# Reading a minibinder interface, one change at a time

The surface this binder covers is a patch of strands bearing valine, methionine, threonine and tyrosine side chains, bordered by loops that mix nonpolar and charged residues. It belongs to the Adenylyl/Guanylyl and SMODS C-terminal sensor domain-containing protein from Betaproteobacteria. Every structure and binding effect described here is computed, not measured.

Target sequence: MPKGFNRLPHMHRPKWREATNSKLTINLNAQLYSEQYGQLIRSTKTLEPCSPGYWLRFNATSKVGSPFPDTYKVMWRVTNTDVAAKNANALRGEFYNSHDPWVRWERLSYRGVHMVEAFLIRRSDKVLLGESDPFYVVIE

Starting minibinder, 65 residues: SESPPMRMLRDLVKAYRGFPKSSKSIAKKTIRETIEFLAENNPEELAKSDIDPQEVKEIIDSLNN

Structure prediction before any mutation:
């Protein structure tokens, strides 16, 4: 049996070795902006509808809302099964780096539902310490 | 454990009735497309899921409300 279960086209599974300890809690917070690094409009919740042409700023925090130590990094997965995203040849299951520490910016371009997840990784040994619950972006 | 599209399907089916009327069309479209993706690419996972096929059918066949 191959390690991992990454047999699905267009989907990527975590490549990191999982910690043997209890996983850390990672909260995702999202804020709607007029443009990347632009004007904050409001906070958004998972499954809340948003219009295309805006941006979401995702921020990953600990259970109590604090930033993680610099010995960690956050990687992001954006998953989309919508036909329009597939037709654009967008492999939206890939892992992305943060734009700023603990922060990922996403432009709201394609009508559809997208799933955003954050993955906390210890830099020294690349061990996966935790995953956020999914955050669903509804673009209509 | 659960693949990302399978988790998306489960969560959207559970949330469907709570969507605003204006968003039910895109939610229904996404549910249909995710099922088609899973049926084509990972049918065993879909078949073993605890998602009620009748509930999914009712969502897909419904008018937007």
């Amino acid at each position: 049996m191959p390690k991992g279960f990454n047999r699905l086209p267009h989907m990527h599974r975590p490549k990191w070795r999982e910690a043997t300890n209890s996983k850390l809690t990672i909260n995702l917070n999202a804020q709607l902006y007029s443009e990347q690094y632009g004007q904050l409009i409001r906070s958004t919740k998972t499954l809340e509808p948003c219009s295309p042409g805006y941006w979401l700023r995702f921020n990953a925090t600990s259970k109590v809302g604090s930033p993680f130590p610099d010995t960690y990094k956050v990687m992001w997965r954006v998953t989309n099964t919508d036909v329009a995203a597939k037709n654009a040849n967008a492999l939206r299951g890939e892992f992305y780096n943060s734009h700023d520490p603990w922060v990922r910016w996403e432009r709201l371009s394609y009508r559809g539902v997208h799933m955003v997840e954050a993955f906390l990784i210890r830099r020294s040994d690349k061990v996966l310490l935790g995953e956020s619950d999914p955050f669903y972006v509804v673009i209509e | 454990s659960e693949s990302p599209p399978m988790r998306m399907l489960r969560d959207l089916v559970k949330a469907y009735r709570g969507f605003p009327k204006s968003s039910k069309s895109i939610a229904k479209k996404t549910i249909r497309e995710t099922i088609e993706f899973l049926a084509e690419n990972n049918p065993e996972e879909l078949a073993k899921s605890d998602i009620d096929p009748q509930e999914v059918k009712e969502i897909i066949d419904s008018l937007n409300n």

Each step makes one change to the reference, the best design so far. A change is carried forward only if its variant becomes the new reference.

## Step 1: Met8 to Phe

Problem: Met8, in the binder's first helix, rests against target Met115 and Tyr136. Is changing it to Phe likely to hurt the interaction?

Solution: Yes, it is predicted to hurt badly. No reliable bound arrangement emerges, perhaps because a rigid ring cannot fit where flexible methionine does.

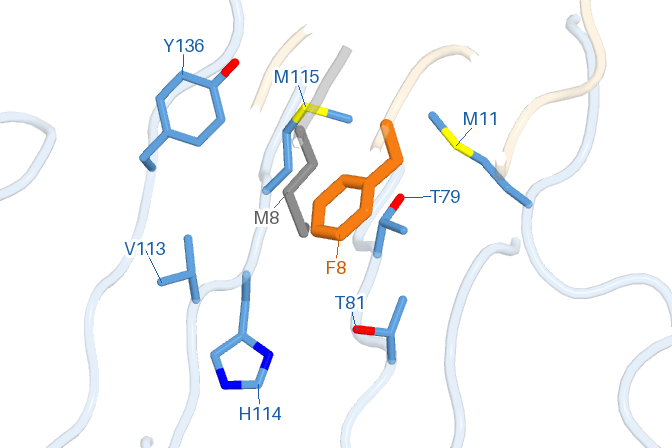
Met8 to Phe, with the old side chain gray, the new one orange, and target residues including Val113, Met115 and Tyr136 blue. Throughout, dashed lines are the polar contacts of just the one model drawn; the text counts only contacts that most of the models share.

## Step 2: Glu2 to Trp

Problem: Glu2, in the binder's opening loop, has no lasting contact with the target. Is a Trp variant worth synthesizing for tighter binding?

Solution: No, it is expected to bind far worse, and it cannot be placed confidently on the target. The contacts do not explain this loss.

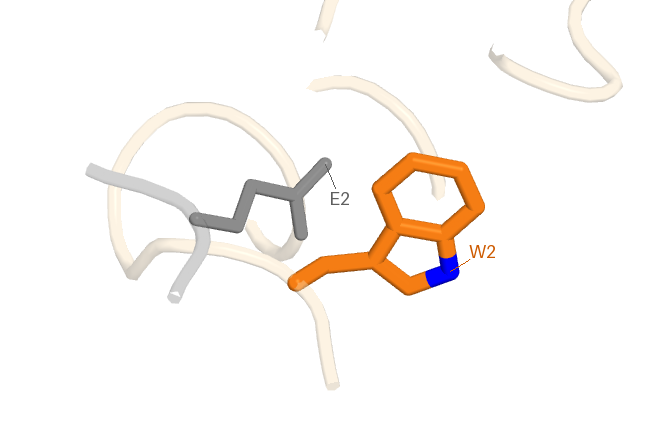
Glu2 to Trp, with no target residue near enough to draw.

## Step 3: Glu33 to Lys

Problem: Glu33, in the binder's second helix, grazes target Thr81 and Asp82. Does Lys here make the binder less effective?

Solution: No, it is predicted to be about equally effective. Lys33 finds no steady partner. The binder shifts, and its Ile26 trades target Arg111 and Gly112 for Glu140, among other gains and losses that may cancel.

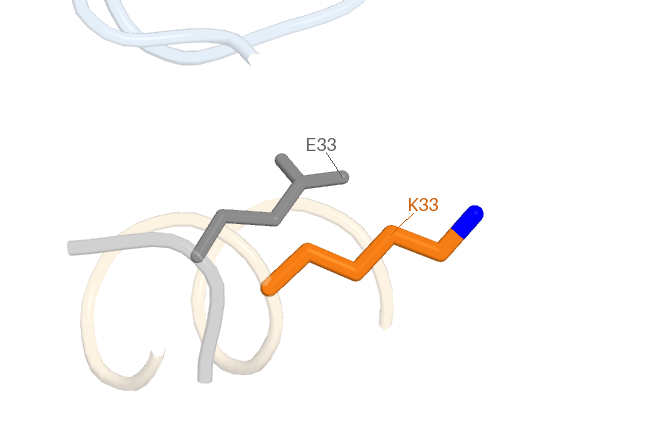
Glu33 to Lys, with the old binder laid onto the new pose and no target residue close enough to show.

## Step 4: Gly18 to Ser

Problem: Gly18, at the end of the binder's first helix, makes no steady target contact. Does changing it to Ser improve binding?

Solution: Yes, predicted binding improves, and this variant becomes the reference. Ser18 has no steady target contact either, so the benefit is probably indirect. Serine allows less backbone freedom than glycine and may steady the helix end.

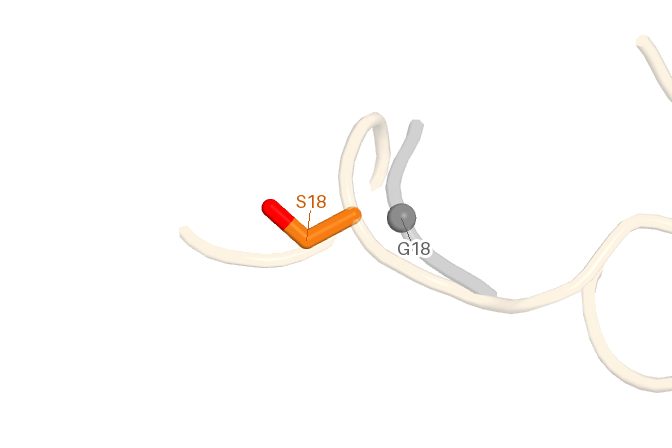
Gly18 to Ser, with no target residue within drawing distance.

## Step 5: Pro5 to Glu

Problem: In the new reference, Pro5, early in the binder's first helix, leans on target Leu91. How does Glu here look for binding?

Solution: Poor: modelled binding deteriorates sharply. The binder moves, and Glu5 only brushes target Pro9, Met11 and Arg13. A flexible, charged side chain probably cannot replace proline's compact, nonpolar ring.

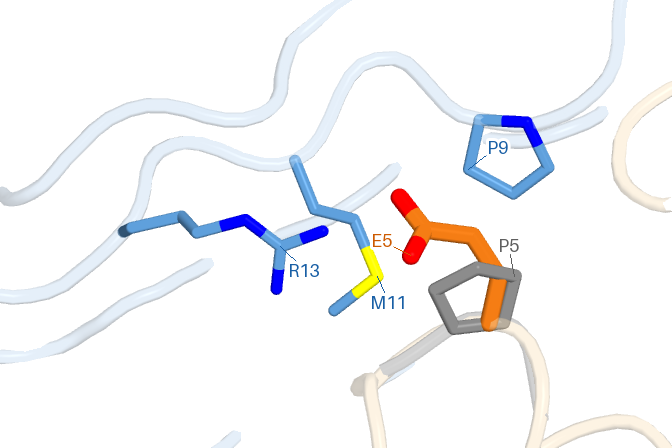
Pro5 to Glu near target Pro9, Met11 and Arg13, with the old binder laid onto the new pose.

## Step 6: Ile26 to Asp

Problem: Ile26, in the binder's second helix, lies against target Arg111 and Gly112. Is Asp here likely to hurt the interaction?

Solution: Yes, the prediction is worse. The binder shifts, and Asp26 forms a backbone hydrogen bond with target Glu140. That bond apparently does not repay the loss of isoleucine's nonpolar packing.

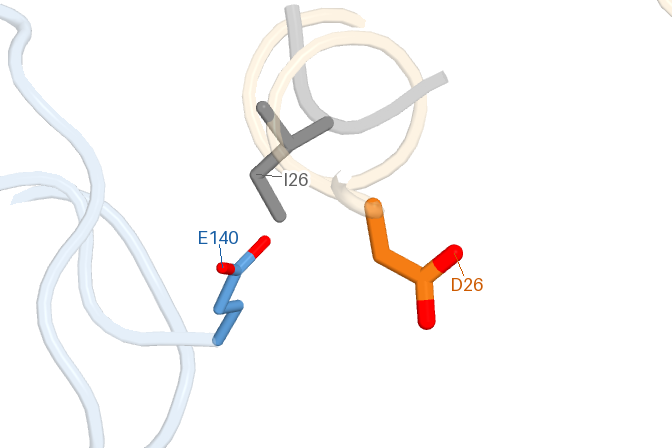
Ile26 to Asp beside target Glu140, with the old binder laid onto the new pose.

## Step 7: Glu33 to Arg

Problem: Binder Glu33, in the second helix, now lightly touches target Thr81 and Leu91. Is an Arg variant worth making?

Solution: No, it is predicted to bind far worse, with no dependable placement. Charge reversal alone is an unlikely cause, since Lys was tolerated in the earlier reference. Arginine's bulkier tip may matter.

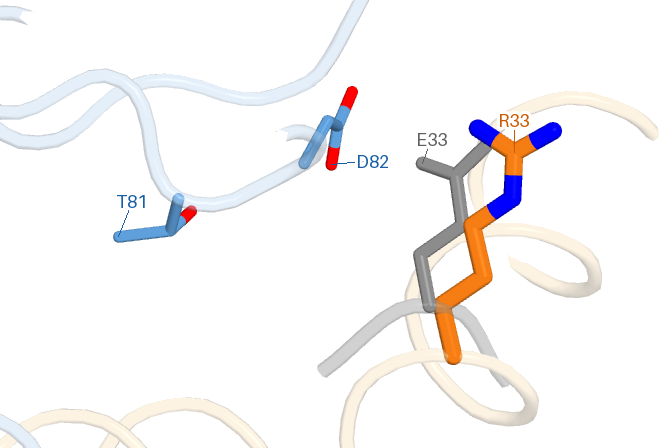
Glu33 to Arg near target Thr81 and Asp82.

## Step 8: Arg7 to Lys

Problem: Arg7, in the binder's first helix, sits against target Pro134. Does Lys make the binder less effective?

Solution: No, computed binding is about the same. Lys7 keeps that contact, adds target Met115, and forms salt bridges with target Glu117 and Glu131. Repulsion from nearby target Arg77 may offset those gains.

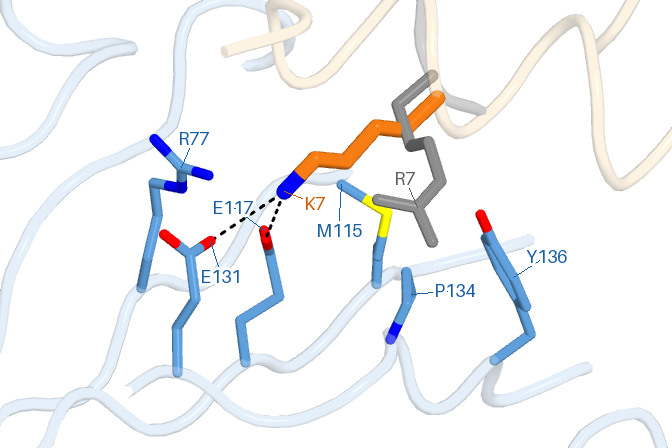
Arg7 to Lys among target Arg77, Met115, Glu117, Glu131 and Pro134.

## Step 9: Phe37 to Asn

Problem: Phe37, in the binder's second helix, presses on target Leu91. Does Asn here improve binding?

Solution: No, it makes predicted binding much worse. The binder shifts, leaving Asn37 just within reach of target Arg7 and Pro9. A small polar amide probably offers too little packing surface.

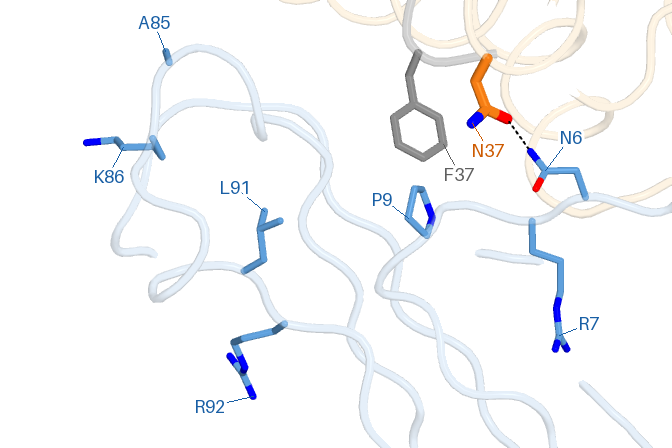
Phe37 to Asn, with target residues including Arg7, Pro9 and Leu91.

## Step 10: Ser22 to Arg

Problem: Ser22, early in the binder's second helix, skims target Glu140. How does Arg look here?

Solution: Unremarkable, with predicted binding essentially unchanged. Arg22 also only skims target Glu140, so the opposite charges seem not to pair usefully.

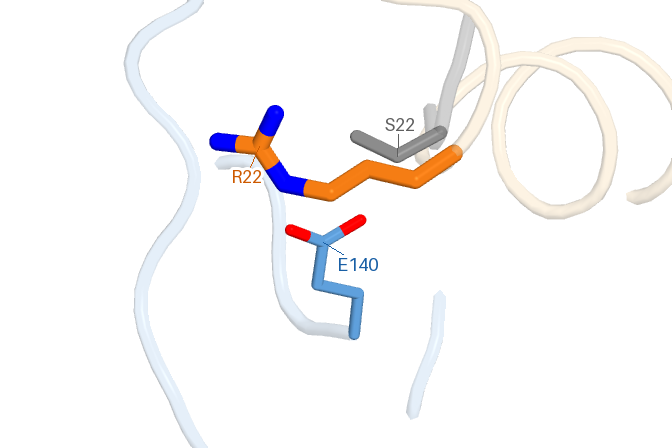
Ser22 to Arg beside target Glu140.

## Step 11: Pro4 to Leu

Problem: Pro4 begins the binder's first helix and rests on target strand residues Arg77 and Thr79. Is Leu likely to hurt the interaction?

Solution: Yes, the predicted damage is large. In a shifted pose, Leu4 contacts target Met11 and Met115, and its backbone hydrogen-bonds to that of target Asn6. Proline's rigidity may position the helix in a way these new contacts cannot replace.

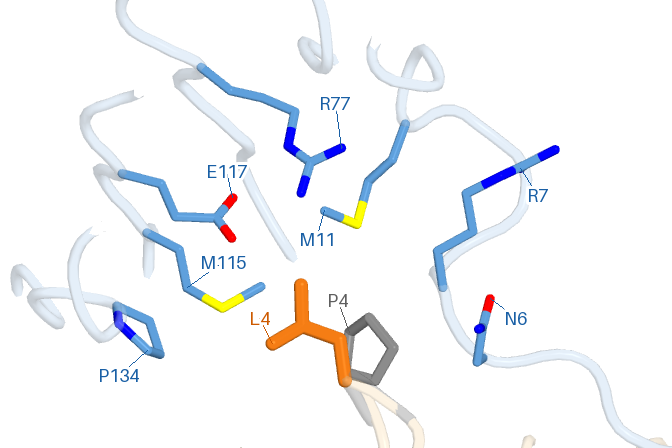
Pro4 to Leu near target Asn6, Met11, Arg77 and Met115, with the old binder laid onto the new pose.

## Step 12: Asp11 to Trp

Problem: Asp11, in the binder's first helix, lies against target Tyr136 and hydrogen-bonds to it. Is a Trp variant worth synthesizing?

Solution: No, far weaker binding is expected, and no convincing complex emerges. Tryptophan cannot accept a hydrogen bond as aspartate can, and its bulk may crowd the tyrosine.

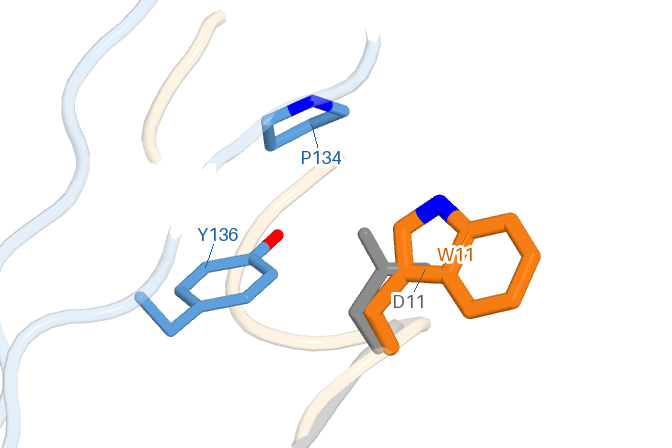
Asp11 to Trp near target Pro134 and Tyr136, with the variant laid onto the earlier pose.

## Step 13: Arg7 to Phe

Problem: Binder Arg7, in the first helix, still contacts target Pro134. Does Phe make the binder less effective?

Solution: Yes, far less in the prediction, which leaves its placement uncertain. Since Lys is tolerated, this position seems to suit a flexible, positively charged side chain.

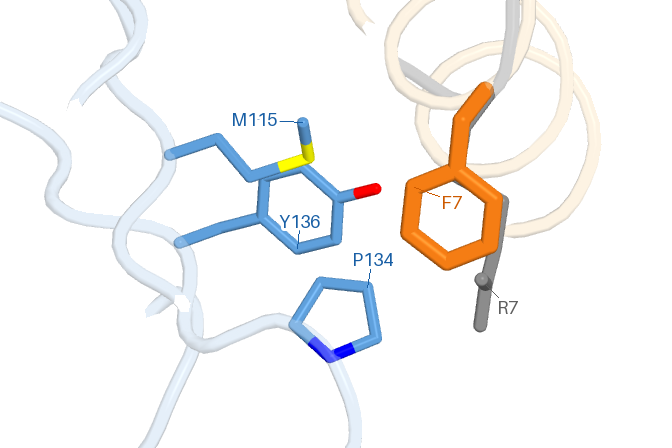
Arg7 to Phe near target Met115, Pro134 and Tyr136, with the variant laid onto the earlier pose.

## Step 14: Phe37 to Trp

Problem: Binder Phe37 meets target Leu91 from the second helix. Does the larger Trp improve binding?

Solution: No, computed binding is far worse. Trp37 lies against target Phe5 and Pro9, while binder Pro4 loses target Thr79 and binder Pro5 loses target Leu91. With Asn also disfavored, both size and nonpolar character appear to matter.

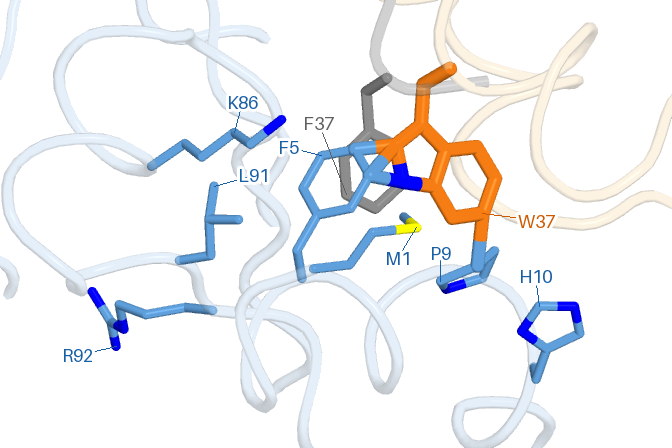
Phe37 to Trp, with target residues including Phe5, Pro9 and Leu91.

## Step 15: Glu36 to Tyr

Problem: Glu36, in the binder's second helix, has no regular target partner. How does Tyr look for binding?

Solution: Poor: predicted binding falls steeply. Tyr36 gains no partner, yet the binder shifts and its Pro5 and Phe37 both leave target Leu91. No direct contact explains the result.

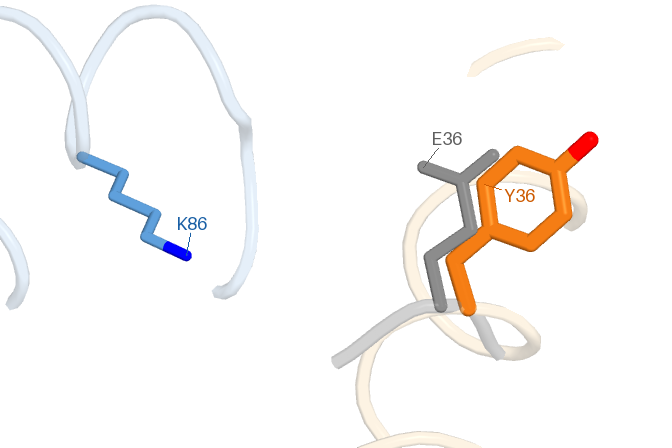
Glu36 to Tyr near target Lys86.

## Step 16: Glu40 to Ile

Problem: Glu40, late in the binder's second helix, makes glancing contact with target Arg7. Is Ile likely to hurt the interaction?

Solution: Yes, a large loss is predicted, with no trustworthy pose. The negative charge may suit this neighborhood, or branched isoleucine may unsettle the helix end.

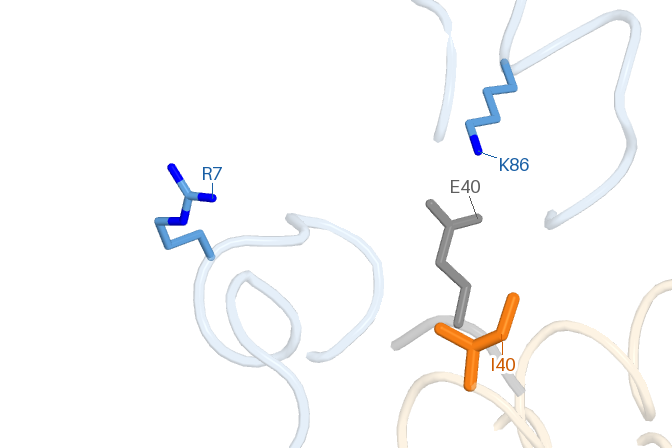
Glu40 to Ile near target Arg7 and Lys86.

## Step 17: Asn41 to Tyr

Problem: Asn41 ends the binder's second helix and brushes target Asn6 and Arg7. Is a Tyr variant worth making?

Solution: Probably not, as modelled binding looks about the same. Tyr41 settles against target Leu8, but the binder shifts and its Pro5 and Met8 lose target Leu91 and His114, respectively. Gains and losses may balance.

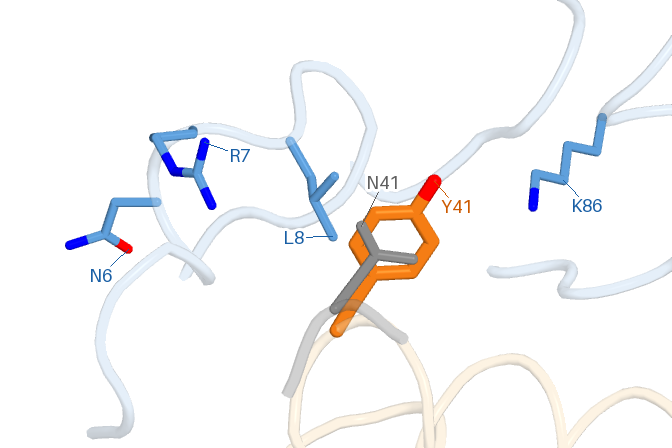
Asn41 to Tyr near target Asn6, Arg7, Leu8 and Lys86.

## Step 18: Leu12 to Pro

Problem: Leu12, midway along the binder's first helix, contacts target Val113. Does Pro make the binder less effective?

Solution: Yes, it is predicted to be far less effective, with no reliable bound structure. Proline lacks the backbone amide hydrogen needed mid-helix, so it probably disrupts both the helix and its nonpolar contact.

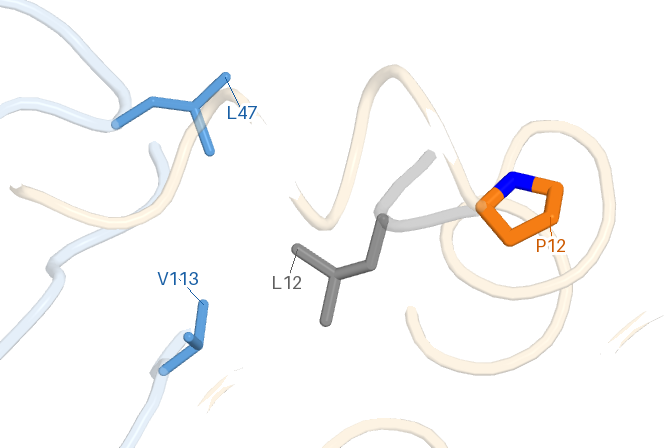
Leu12 to Pro near target Leu47 and Val113, with the variant laid onto the earlier pose.

## Step 19: Phe19 to Met

Problem: Phe19, in the loop between the binder's first two helices, rests on target Leu47 and Val138. Does Met improve binding?

Solution: Yes, predicted binding improves greatly, and this variant becomes the reference. Met19 keeps contact with target Leu47. The binder shifts so that its Ser23 hydrogen-bonds to that leucine's backbone and its Pro5 reaches target His10 and Thr81. A slimmer, flexible nonpolar side chain may let the helices seat better.

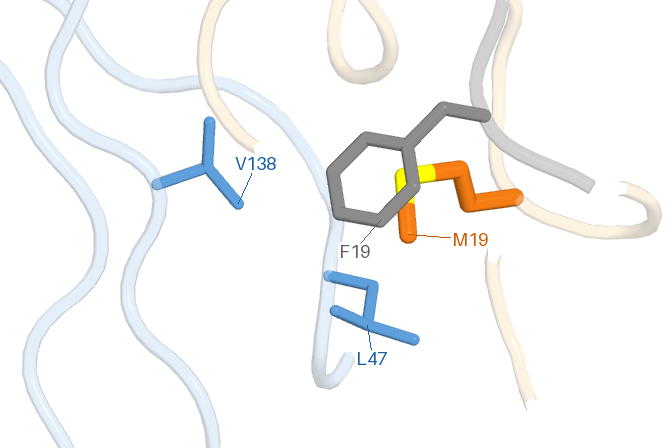
Phe19 to Met beside target Leu47 and Val138.

## The resulting design

The best design carries Gly18 to Ser and Phe19 to Met. It is predicted to bind far better than the start, with a confidently modelled interface.

Final sequence: SESPPMRMLRDLVKAYRSMPKSSKSIAKKTIRETIEFLAENNPEELAKSDIDPQEVKEIIDSLNN

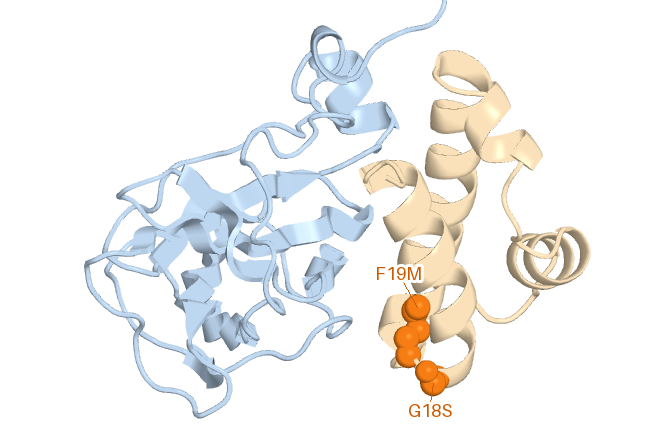
The whole final complex, with the target pale blue, the binder pale orange, and the changed side chains, Ser18 and Met19, as orange spheres.

## What this target wants

The predictions favor a largely nonpolar binder face over the target's strands. Binder Met8 supplies a flexible chain against target Thr81, Met115 and Tyr136, while binder Leu12 and Thr30 cover target Val113. Binder Ile26 packs against target Arg111, Gly112, Val138 and Glu140. At one end, the binder's compact Pro4 and Pro5 meet target Thr79, and its Phe37 ring meets target His10 and Thr81. At the other, flexible binder Met19 is favored against target Leu47, with serine preferred to glycine just before it in the binder.

Around this face, the predictions favor a small hydrogen-bond acceptor, binder Asp11, for target Tyr136, and Arg or Lys at binder position 7. In the final model, binder Ser23, Thr30 and Thr34 add hydrogen bonds, and binder Glu40 forms a salt bridge with target Lys86.

On the binder, the predictions argue against large rings at positions 7, 8 and 11, Asp at 26, Asn or Trp at 37, proline in mid-helix, and replacing Pro4 or Pro5. They also disfavor Trp2, Arg33, Tyr36 and Ile40 in place of glutamates, so a position with little target contact is not necessarily free to change.